# Side-chain requirements of a minibinder against mycobacterial thioredoxin

The binder covers a surface of thioredoxin from Mycobacteriaceae where helices lie beside the edge of a β-sheet. Aromatic and aliphatic side chains form the middle of this surface, with charged and polar groups around its rim.

The target sequence is: MTTQDITAERFNETIINNEIVLVDFWASWCGPCRAFAPTFAASSEKHPDVVHAKVDTEAEQQLAAAADIRSIPTLMAFKKGKLVFNQAGALPPAALEELVQKVKEFDIDAAMAEQENGQPE

The starting design, a helical minibinder of 82 residues, is: DFYKKVVSDFLEEVEAFFQFIFEAALMKSGVVDKEKLEKRFEIGFNLLFRNSKFSKREKKKLFRIFLREFFRRNRKLKKYLR

Predicted structure:
Amino acid sequence: MTTQDITAERFNETIINNEIVLVDFWASWCGPCRAFAPTFAASSEKHPDVVHAKVDTEAEQQLAAAADIRSIPTLMAFKKGKLVFNQAGALPPAALEELVQKVKEFDIDAAMAEQENGQPE
Amino acid sequence: DFYKKVVSDFLEEVEAFFQFIFEAALMKSGVVDKEKLEKRFEIGFNLLFRNSKFSKREKKKLFRIFLREFFRRNRKLKKYLR
């Protein structure tokens, strides 16, 4: 329904306890971040089964540094606690919708089995 | 020993966070630069372990133990380190 603001302390539990999590790394001074926010919010209303988390990189500077956030916005997607999408830049509404659908359809269990056989994704 | 137990308990809470940091680096280039990864792990370690009563010197020891324990628990990830 709505986006969630998360901190470094809650980041781990957020990605573990939810099947699909999208994370928007942003800052208030960032024009492209502000332009993307309505798109991300609309997606959160359309997909209540997908967590739409926001990380304020000004408030969470060490989290952003640990995650190697070099530009904002940066969008990440997690399925079953595993990072499956990591891209700098905003997405247009159609591309974000396509990402959500692809993450929902992604067979993470099969991909993790292939990774154990030396075939990283 | 005492330090290994401290690290093991900590990893049970935060392992997924450090797995995420590793995967983020891996997705960027298909290989993971060991020095850059360890610097990011240290930032995350100091961030998440900040409420402990250990001295700065003790935290450096704990971080080294943390690195060993993380890769012992996640042995499959070592093949991507360069």
């Amino acid at each position: 329904m709505t986006t969630q603001d998360i901190t470094a302390e809650r980041f781990n539990e957020t990605i573990i306890n939810n099947e699909i999590v999208l994370v928007d790394f942003w800052a208030s001074w960032c024009g492209p971040c502000r332009a993307f926010a309505p798109t991300f919010a609309a997606s959160s209303e359309k997909h209540p089964d997908v967590v739409h988390a926001k990380v304020d990189t000004e408030a969470e500077q060490q989290l952003a540094a640990a995650a190697d956030i070099r530009s904002i916005p940066t969008l990440m997607a997690f399925k079953k606690g595993k990072l499956v999408f990591n891209q700098a830049g905003a997405l247009p509404p159609a591309a974000l919708e396509e990402l959500v659908q692809k993450v929902k359809e992604f067979d993470i269990d099969a991909a993790m089995a292939e990774q154990e056989n030396g075939q990283p994704e | 020993d005492f330090y290994k137990k401290v690290v093991s308990d900590f990893l049970e809470e935060v392992e997924a966070f450090f797995q995420f940091i590793f995967e983020a680096a891996l997705m960027k280039s298909g290989v993971v630069d060991k020095e850059k990864l360890e610097k990011r792990f240290e930032i995350g370690f100091n961030l998440l372990f900040r409420n402990s009563k250990f001295s700065k010197r003790e935290k450096k020891k704990l971080f080294r133990i943390f690195l060993r324990e993380f890769f012992r628990r996640n042995r499959k990830l070592k093949k991507y380190l360069r």

All structures and binding effects described here are computed, and experiments would be needed to confirm them.

In the starting complex, the binder's first helix sets Phe17 and Phe20 against target Phe11 and its neighbours, while Met27 lies along the target strand from Leu83 to Asn86. The second helix rests Ile43 and Leu47 on the target helix containing Gln62. At the rim, binder Lys28 and Arg40 form salt bridges with target Asp68, and binder Arg50 pairs with target Glu9. Each variant is made from and compared with the baseline, the best design so far.

1. The changes E13K, A24N and L47F are predicted to be strongly unfavorable, and the baseline stands. Binder Lys13 keeps the backbone hydrogen bond to target Asn12, and Asn24 adds hydrogen bonds to target Asn86 and the Ala67 backbone. Binder Phe47 still meets target Ala8 and Gln62 but loses leucine's contact with Leu63. A rigid ring may fit poorly there, although this variant cannot separate the three changes.

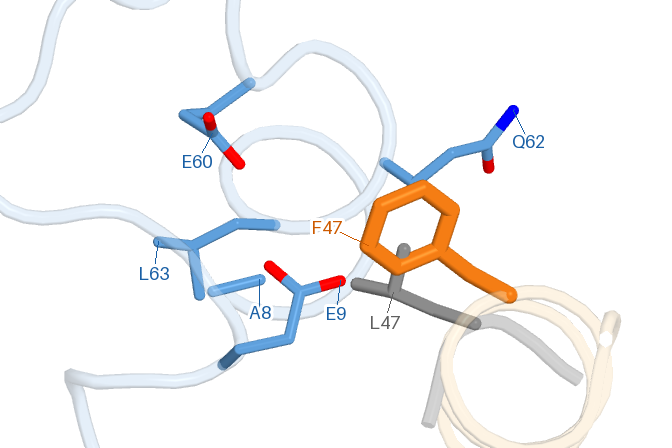
L47F near target Ala8, Gln62 and Leu63, with the old side chain in gray, the new one in orange and target residues in blue. The close-ups each come from a single predicted structure, whose polar contacts are dashed; only those that persist from model to model count as bonds in the text.

2. Combining E13K, F17H and Y80F leaves a much weaker predicted binder, which is set aside. No reliable bound arrangement emerges. In the baseline, binder Phe17 lies against target Phe11, Asn12 and Leu63, whereas Tyr80 makes no lasting contact. The smaller, more polar histidine plausibly covers this largely hydrophobic patch less well, though its effect is not isolated.

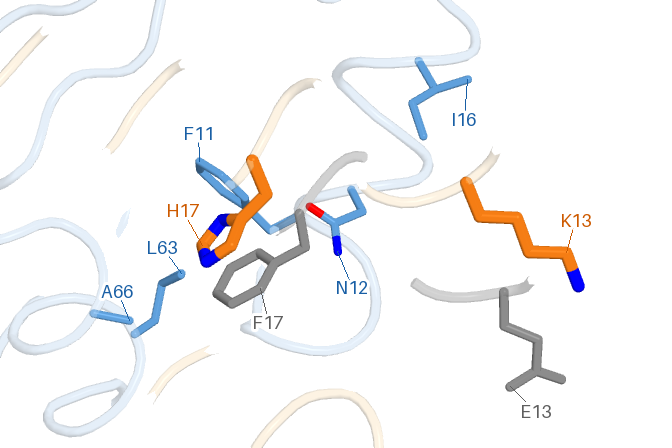
F17H and E13K, with target Phe11, Asn12, Ile16 and Leu63.

3. Predicted affinity after F20L, M27W and L47I is reduced, so none is kept. Binder Leu20 retains target Phe11 and Phe78 and reaches Ile15, but gives up the ring's contacts with Ala67 and Met76. Binder Trp27 follows the same strand as methionine and adds a hydrogen bond to the target Asn86 backbone, while Ile47 loses target Gln62. The salt bridge from binder Lys28 to target Asp68 also disappears. Poorer filling around position 20 is one possible cause among several.

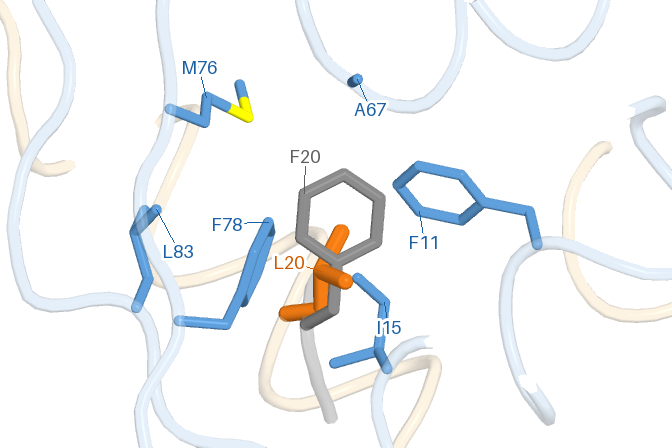
F20L among target Phe11, Ile15, Ala67, Met76 and Phe78.

4. The E23N, A24Y and R40I variant is expected to bind far less tightly than the baseline and is discarded. Its position on the target is uncertain. Isoleucine cannot reproduce the salt bridge from binder Arg40 to target Asp68, and tyrosine may be too bulky where binder Ala24 already grazes target Leu83 and Asn86. Asparagine also shortens the side chain at binder position 23, which rests on Leu83.

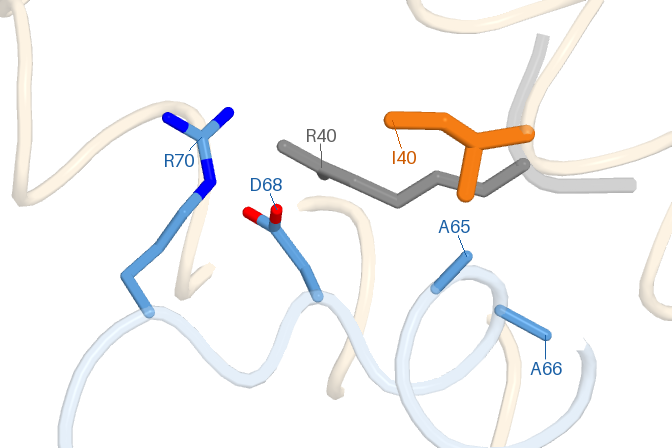
R40I beside target Ala66, Asp68 and Arg70.

5. With E23M and K76R, the binder outperforms the baseline in the predictions and replaces it. Binder Met23 touches target Leu83 as glutamate does, but offers this hydrophobic partner an uncharged, nonpolar side chain. In the binder's fourth helix, Arg76 settles against target Glu116, which lysine only brushes. Either change, or both, could supply the gain.

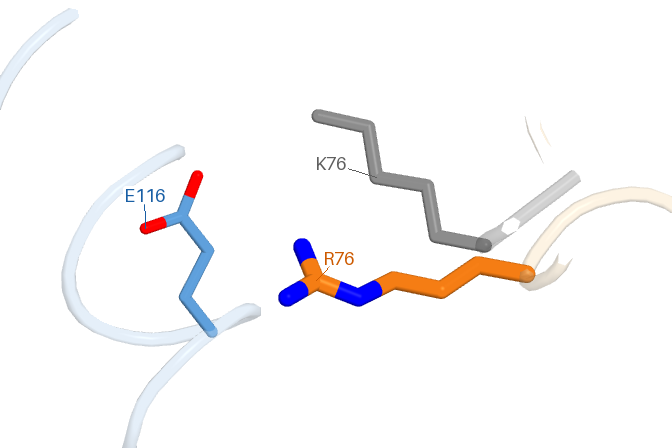
K76R beside target Glu116.

6. R40E alone is computed to be highly unfavorable and is not retained. Binder Arg40 lies against target Ala66 and pairs with Asp68, despite the like charge of target Arg70 nearby. With glutamate, no well-defined complex is obtained. The likely explanation is that attraction to Asp68 becomes repulsion, for which Arg70 does not compensate.

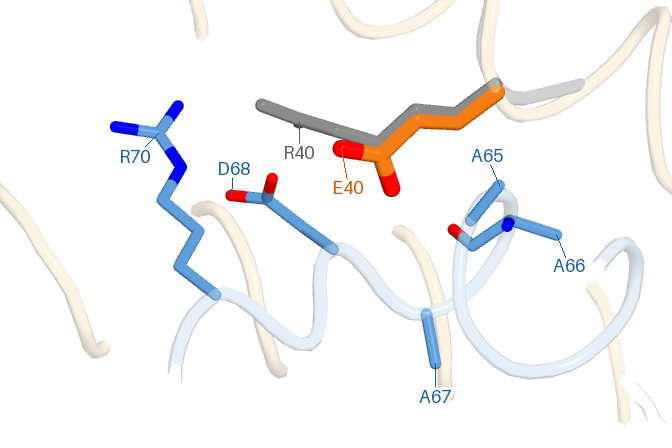
R40E, overlaid on the earlier design's pose, with target Ala66, Asp68 and Arg70.

7. D9E, M23E and R76K together give a weaker predicted binder, leaving the baseline in place. Neither acid at binder position 9 has a stable partner on the target. The other changes undo variant 5: Glu23 now only skims target Leu83, and Lys76 lies against target Gln115 instead of Glu116. This supports the value of Met23 and Arg76 as a pair without distinguishing between them.

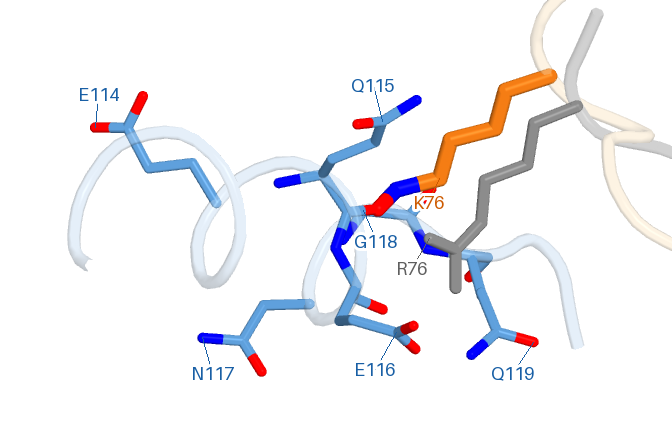
R76K with target Gln115, Glu116 and their neighbours.

8. Computed affinity after F20Y is sharply reduced, and phenylalanine stays. In the baseline, binder Phe20 sits among target Phe11, Ala67, Met76, Phe78 and Leu83, whereas the tyrosine variant cannot be placed with confidence. The only addition is a hydroxyl group, which suggests that this nonpolar pocket lacks the room or the hydrogen-bonding partner to accommodate it.

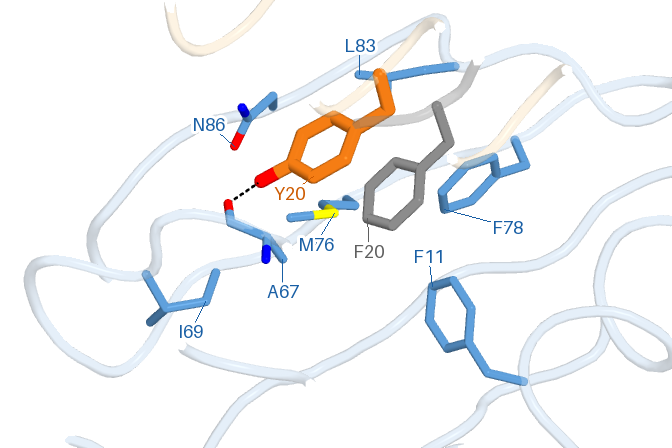
F20Y among target Phe11, Ala67, Met76, Phe78 and Leu83.

9. The F20L variant is predicted to bind much less tightly than the baseline and is also dropped. It yields no dependable binding geometry. Leucine is hydrophobic but lacks the broad, flat ring that spans target Phe11, Met76 and Phe78, so shape appears to matter as well as polarity. The same change accompanies a milder loss in variant 3, where the surrounding sequence differs.

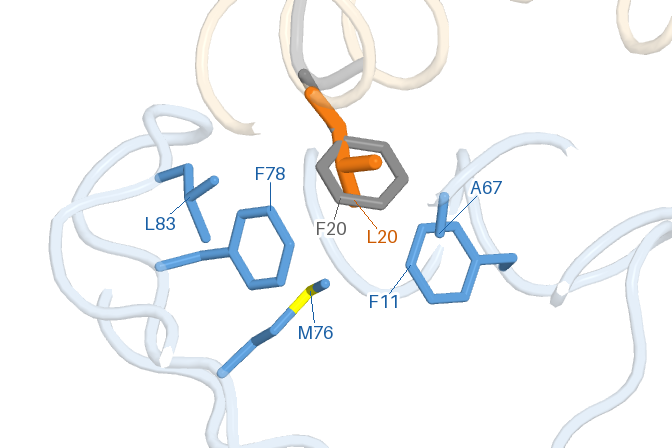
F20L with target Phe11, Ala67, Met76, Phe78 and Leu83.

10. With R40W, L47N and R76K, the modelled binder falls far short of the baseline, which is kept. The new contacts are unresolved. Tryptophan removes a positive charge facing target Asp68, asparagine puts a polar amide where leucine meets target Ala8 and Leu63, and lysine replaces the arginine lying on target Glu116. Any of these could contribute.

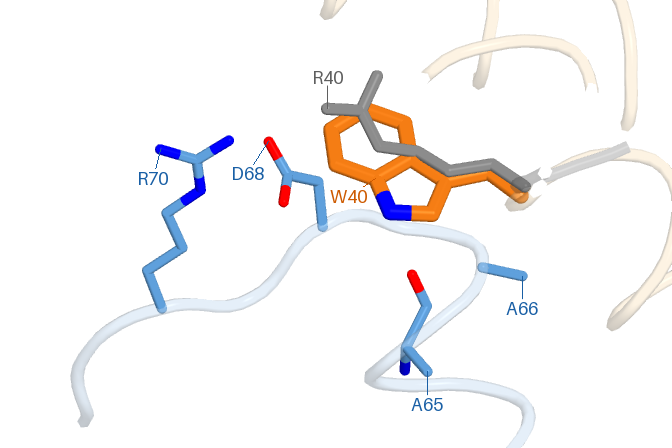
R40W, superimposed on the earlier design's pose, near target Ala66, Asp68 and Arg70.

11. The pairing of I21V and G44L is predicted to be very unfavorable and is rejected. In the baseline both binder positions face target Ala66, Ile21 in direct contact and Gly44 only marginally. The variant has no clear placement. Valine may leave a gap and leucine may crowd a close approach between helices, but their effects cannot be separated.

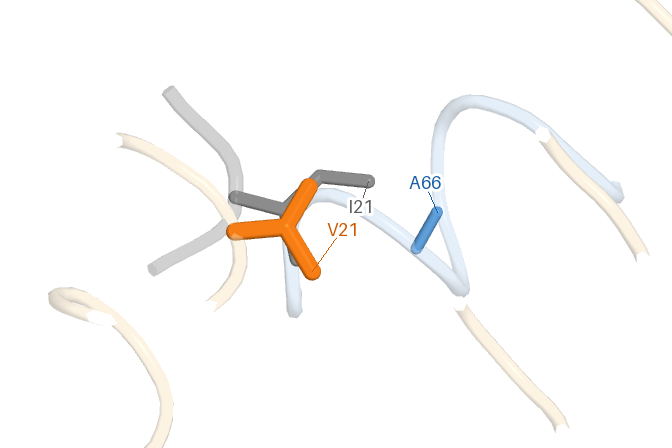
I21V opposite target Ala66.

12. F17M leaves a far weaker predicted binder and is not carried forward. Binder Phe17 covers target Phe11, Asn12 and Leu63, and with methionine no convincing complex forms. Since a flexible nonpolar chain does not substitute, and the histidine-containing variant 2 also fares badly, the site appears to favor a ring that is both large and hydrophobic.

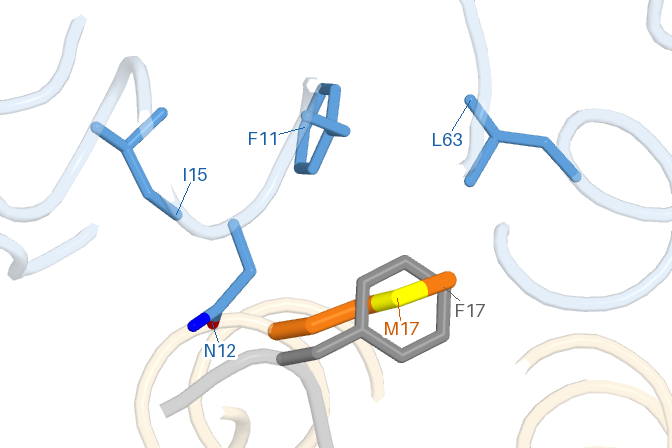
F17M near target Phe11, Asn12, Ile15 and Leu63.

13. Predicted affinity after L26K is improved, and this variant becomes the baseline. Neither leucine nor lysine at binder position 26 contacts the target consistently, and the backbone hydrogen bond from binder Phe17 to target Asn12 is lost. The contacts therefore do not explain the gain. Lysine may simply be better suited to a position outside the interface.

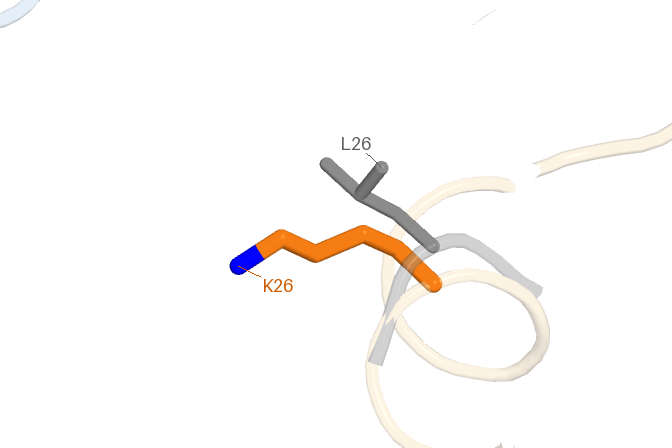
L26K, with no target residue close enough to be drawn.

14. The F20R variant is expected to bind far more weakly than the new baseline, so Phe20 remains. No trustworthy bound structure results. Arginine would bring a charge into the pocket lined by target Phe11, Ala67, Met76 and Phe78, probably shedding its water without finding an acidic partner in return.

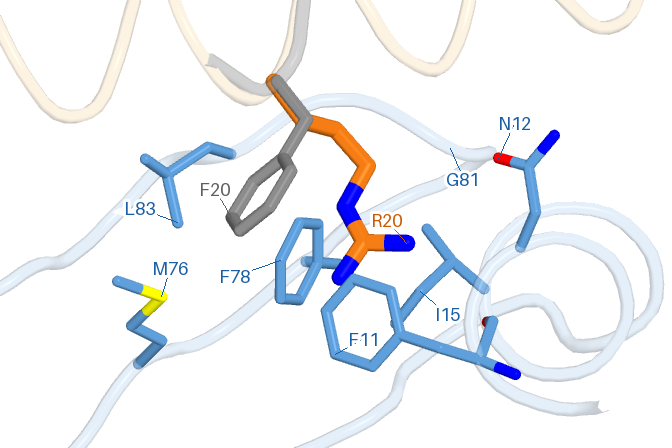
F20R, laid onto the earlier design's pose, among target Phe11, Met76, Phe78 and Leu83.

15. With I43V and R50A, the binder underperforms the baseline in the predictions, and neither change is adopted. Binder Val43 keeps target Gln62 but no longer reaches Ala66, while Ala50 cannot form arginine's salt bridge with target Glu9. Both shortened side chains give up an interaction, so the loss may reflect packing, charge or both.

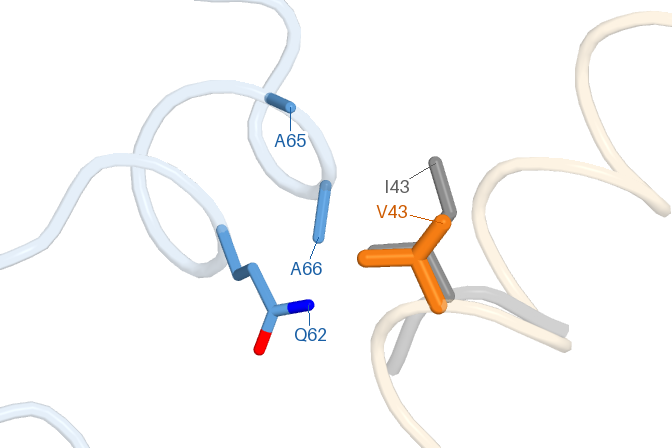
I43V beside target Gln62, Ala65 and Ala66.

16. F20I with I43F is computed to be strongly unfavorable, and the baseline is unchanged. How this variant would sit on the target is unclear. Branched isoleucine probably fills the pocket around target Met76 and Phe78 poorly, in keeping with the other replacements of binder Phe20. A ring at binder position 43 may also crowd target Gln62 and Ala66, which Ile43 already touches.

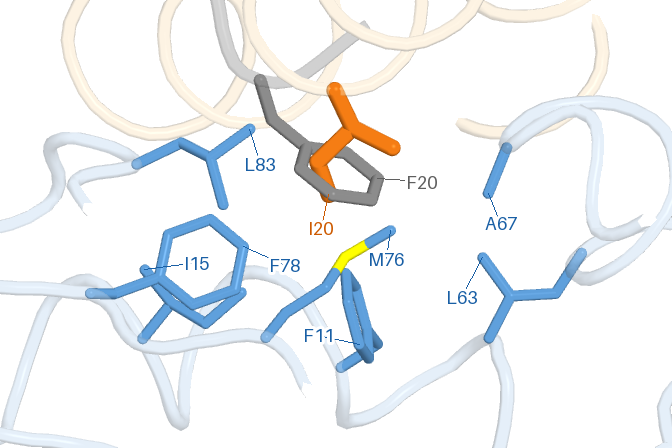
F20I among target Phe11, Ala67, Met76 and Phe78.

17. E13K and A24N leave a predicted binder about as good as the baseline, which is retained. Binder Lys13 preserves the backbone hydrogen bond to target Asn12. Where Ala24 bonds to target Asn86 through its backbone, Asn24 bonds to Asn86 and the target Ala67 backbone and touches Leu83. These gains may be offset as binder Met23 loses target Leu83 and Met27 loses target Val84 and Asn86. The result points to L47F as the main liability in variant 1, although the baselines differ.

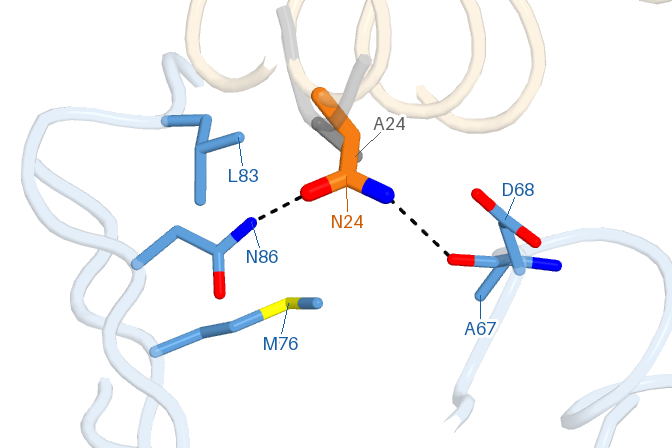
A24N with target Ala67, Leu83 and Asn86.

18. Modelled affinity after M27R and G44A is greatly reduced, and both are discarded. Binder Arg27 leaves the target strand from Leu83 to Asn86, where methionine lies, and pairs with target Asp68 close to the positive Arg70. Binder Met23 and Ala24 also lose their hold on that strand, and Lys28 loses its hydrogen bond to the Asp68 backbone. Binder Ala44, like glycine, scarcely meets target Ala66. The new salt bridge seems a poor exchange for strand coverage, though a cost from G44A cannot be excluded.

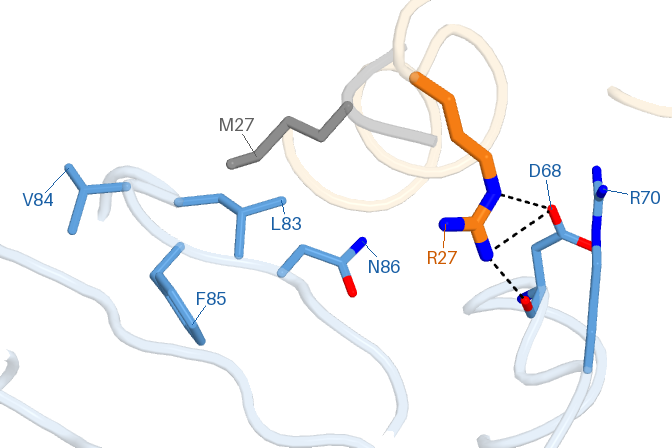
M27R with target Asp68, Arg70 and Leu83 to Asn86.

19. The Q19E, L47I and R50K variant is expected to bind more tightly than the baseline and takes its place. Binder Glu19 turns glutamine's hydrogen bond with target Lys82 into a salt bridge and lies against that side chain. Binder Ile47 keeps target Ala8, Gln62 and Leu63, and Lys50 maintains the pairing with target Glu9. The added charge pair is a plausible source of the gain, but no variant tests it alone.

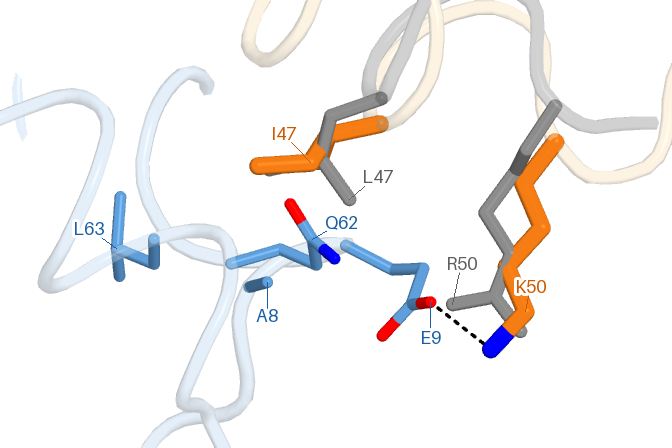
L47I and R50K near target Ala8, Glu9, Gln62 and Leu63.

Variant 19 is the best design overall, carrying Q19E, E23M, L26K, L47I, R50K and K76R. It is predicted to bind far better than the starting design, and its interface is modelled with confidence.

Its sequence is: DFYKKVVSDFLEEVEAFFEFIFMAAKMKSGVVDKEKLEKRFEIGFNILFKNSKFSKREKKKLFRIFLREFFRRNRRLKKYLR

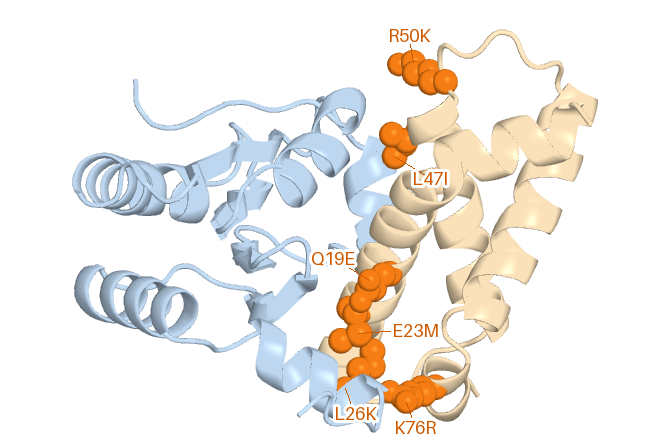
The whole final complex, with the target in pale blue, the binder in pale orange and side chains that differ from the start as orange spheres.

The predictions favor a binder that presents phenylalanine at positions 17 and 20, the first over target Phe11 and Leu63 and the second in the pocket of Phe11, Ala67, Met76 and Phe78. Around these rings, the favored design lays Met23 and Met27 on the target's Leu83 strand, and uses Ile21, Ile43 and leucine or isoleucine at position 47 to cover the target helix from Gln62 to Ala66. It keeps positions 24 and 44 small, although asparagine appears tolerated at 24.

At the rim, the predictions favor complementary charges: binder Lys28 and Arg40 for target Asp68, a basic residue at 50 for target Glu9, and probably Glu19 for target Lys82 and Arg76 near target Glu116. Lysine is also preferred to leucine at binder position 26, outside the interface. The predictions argue most clearly against replacing either phenylalanine or placing an acid at 40. Less directly, they argue against a ring at 47 and against trading the nonpolar strand contact at 27 for another salt bridge.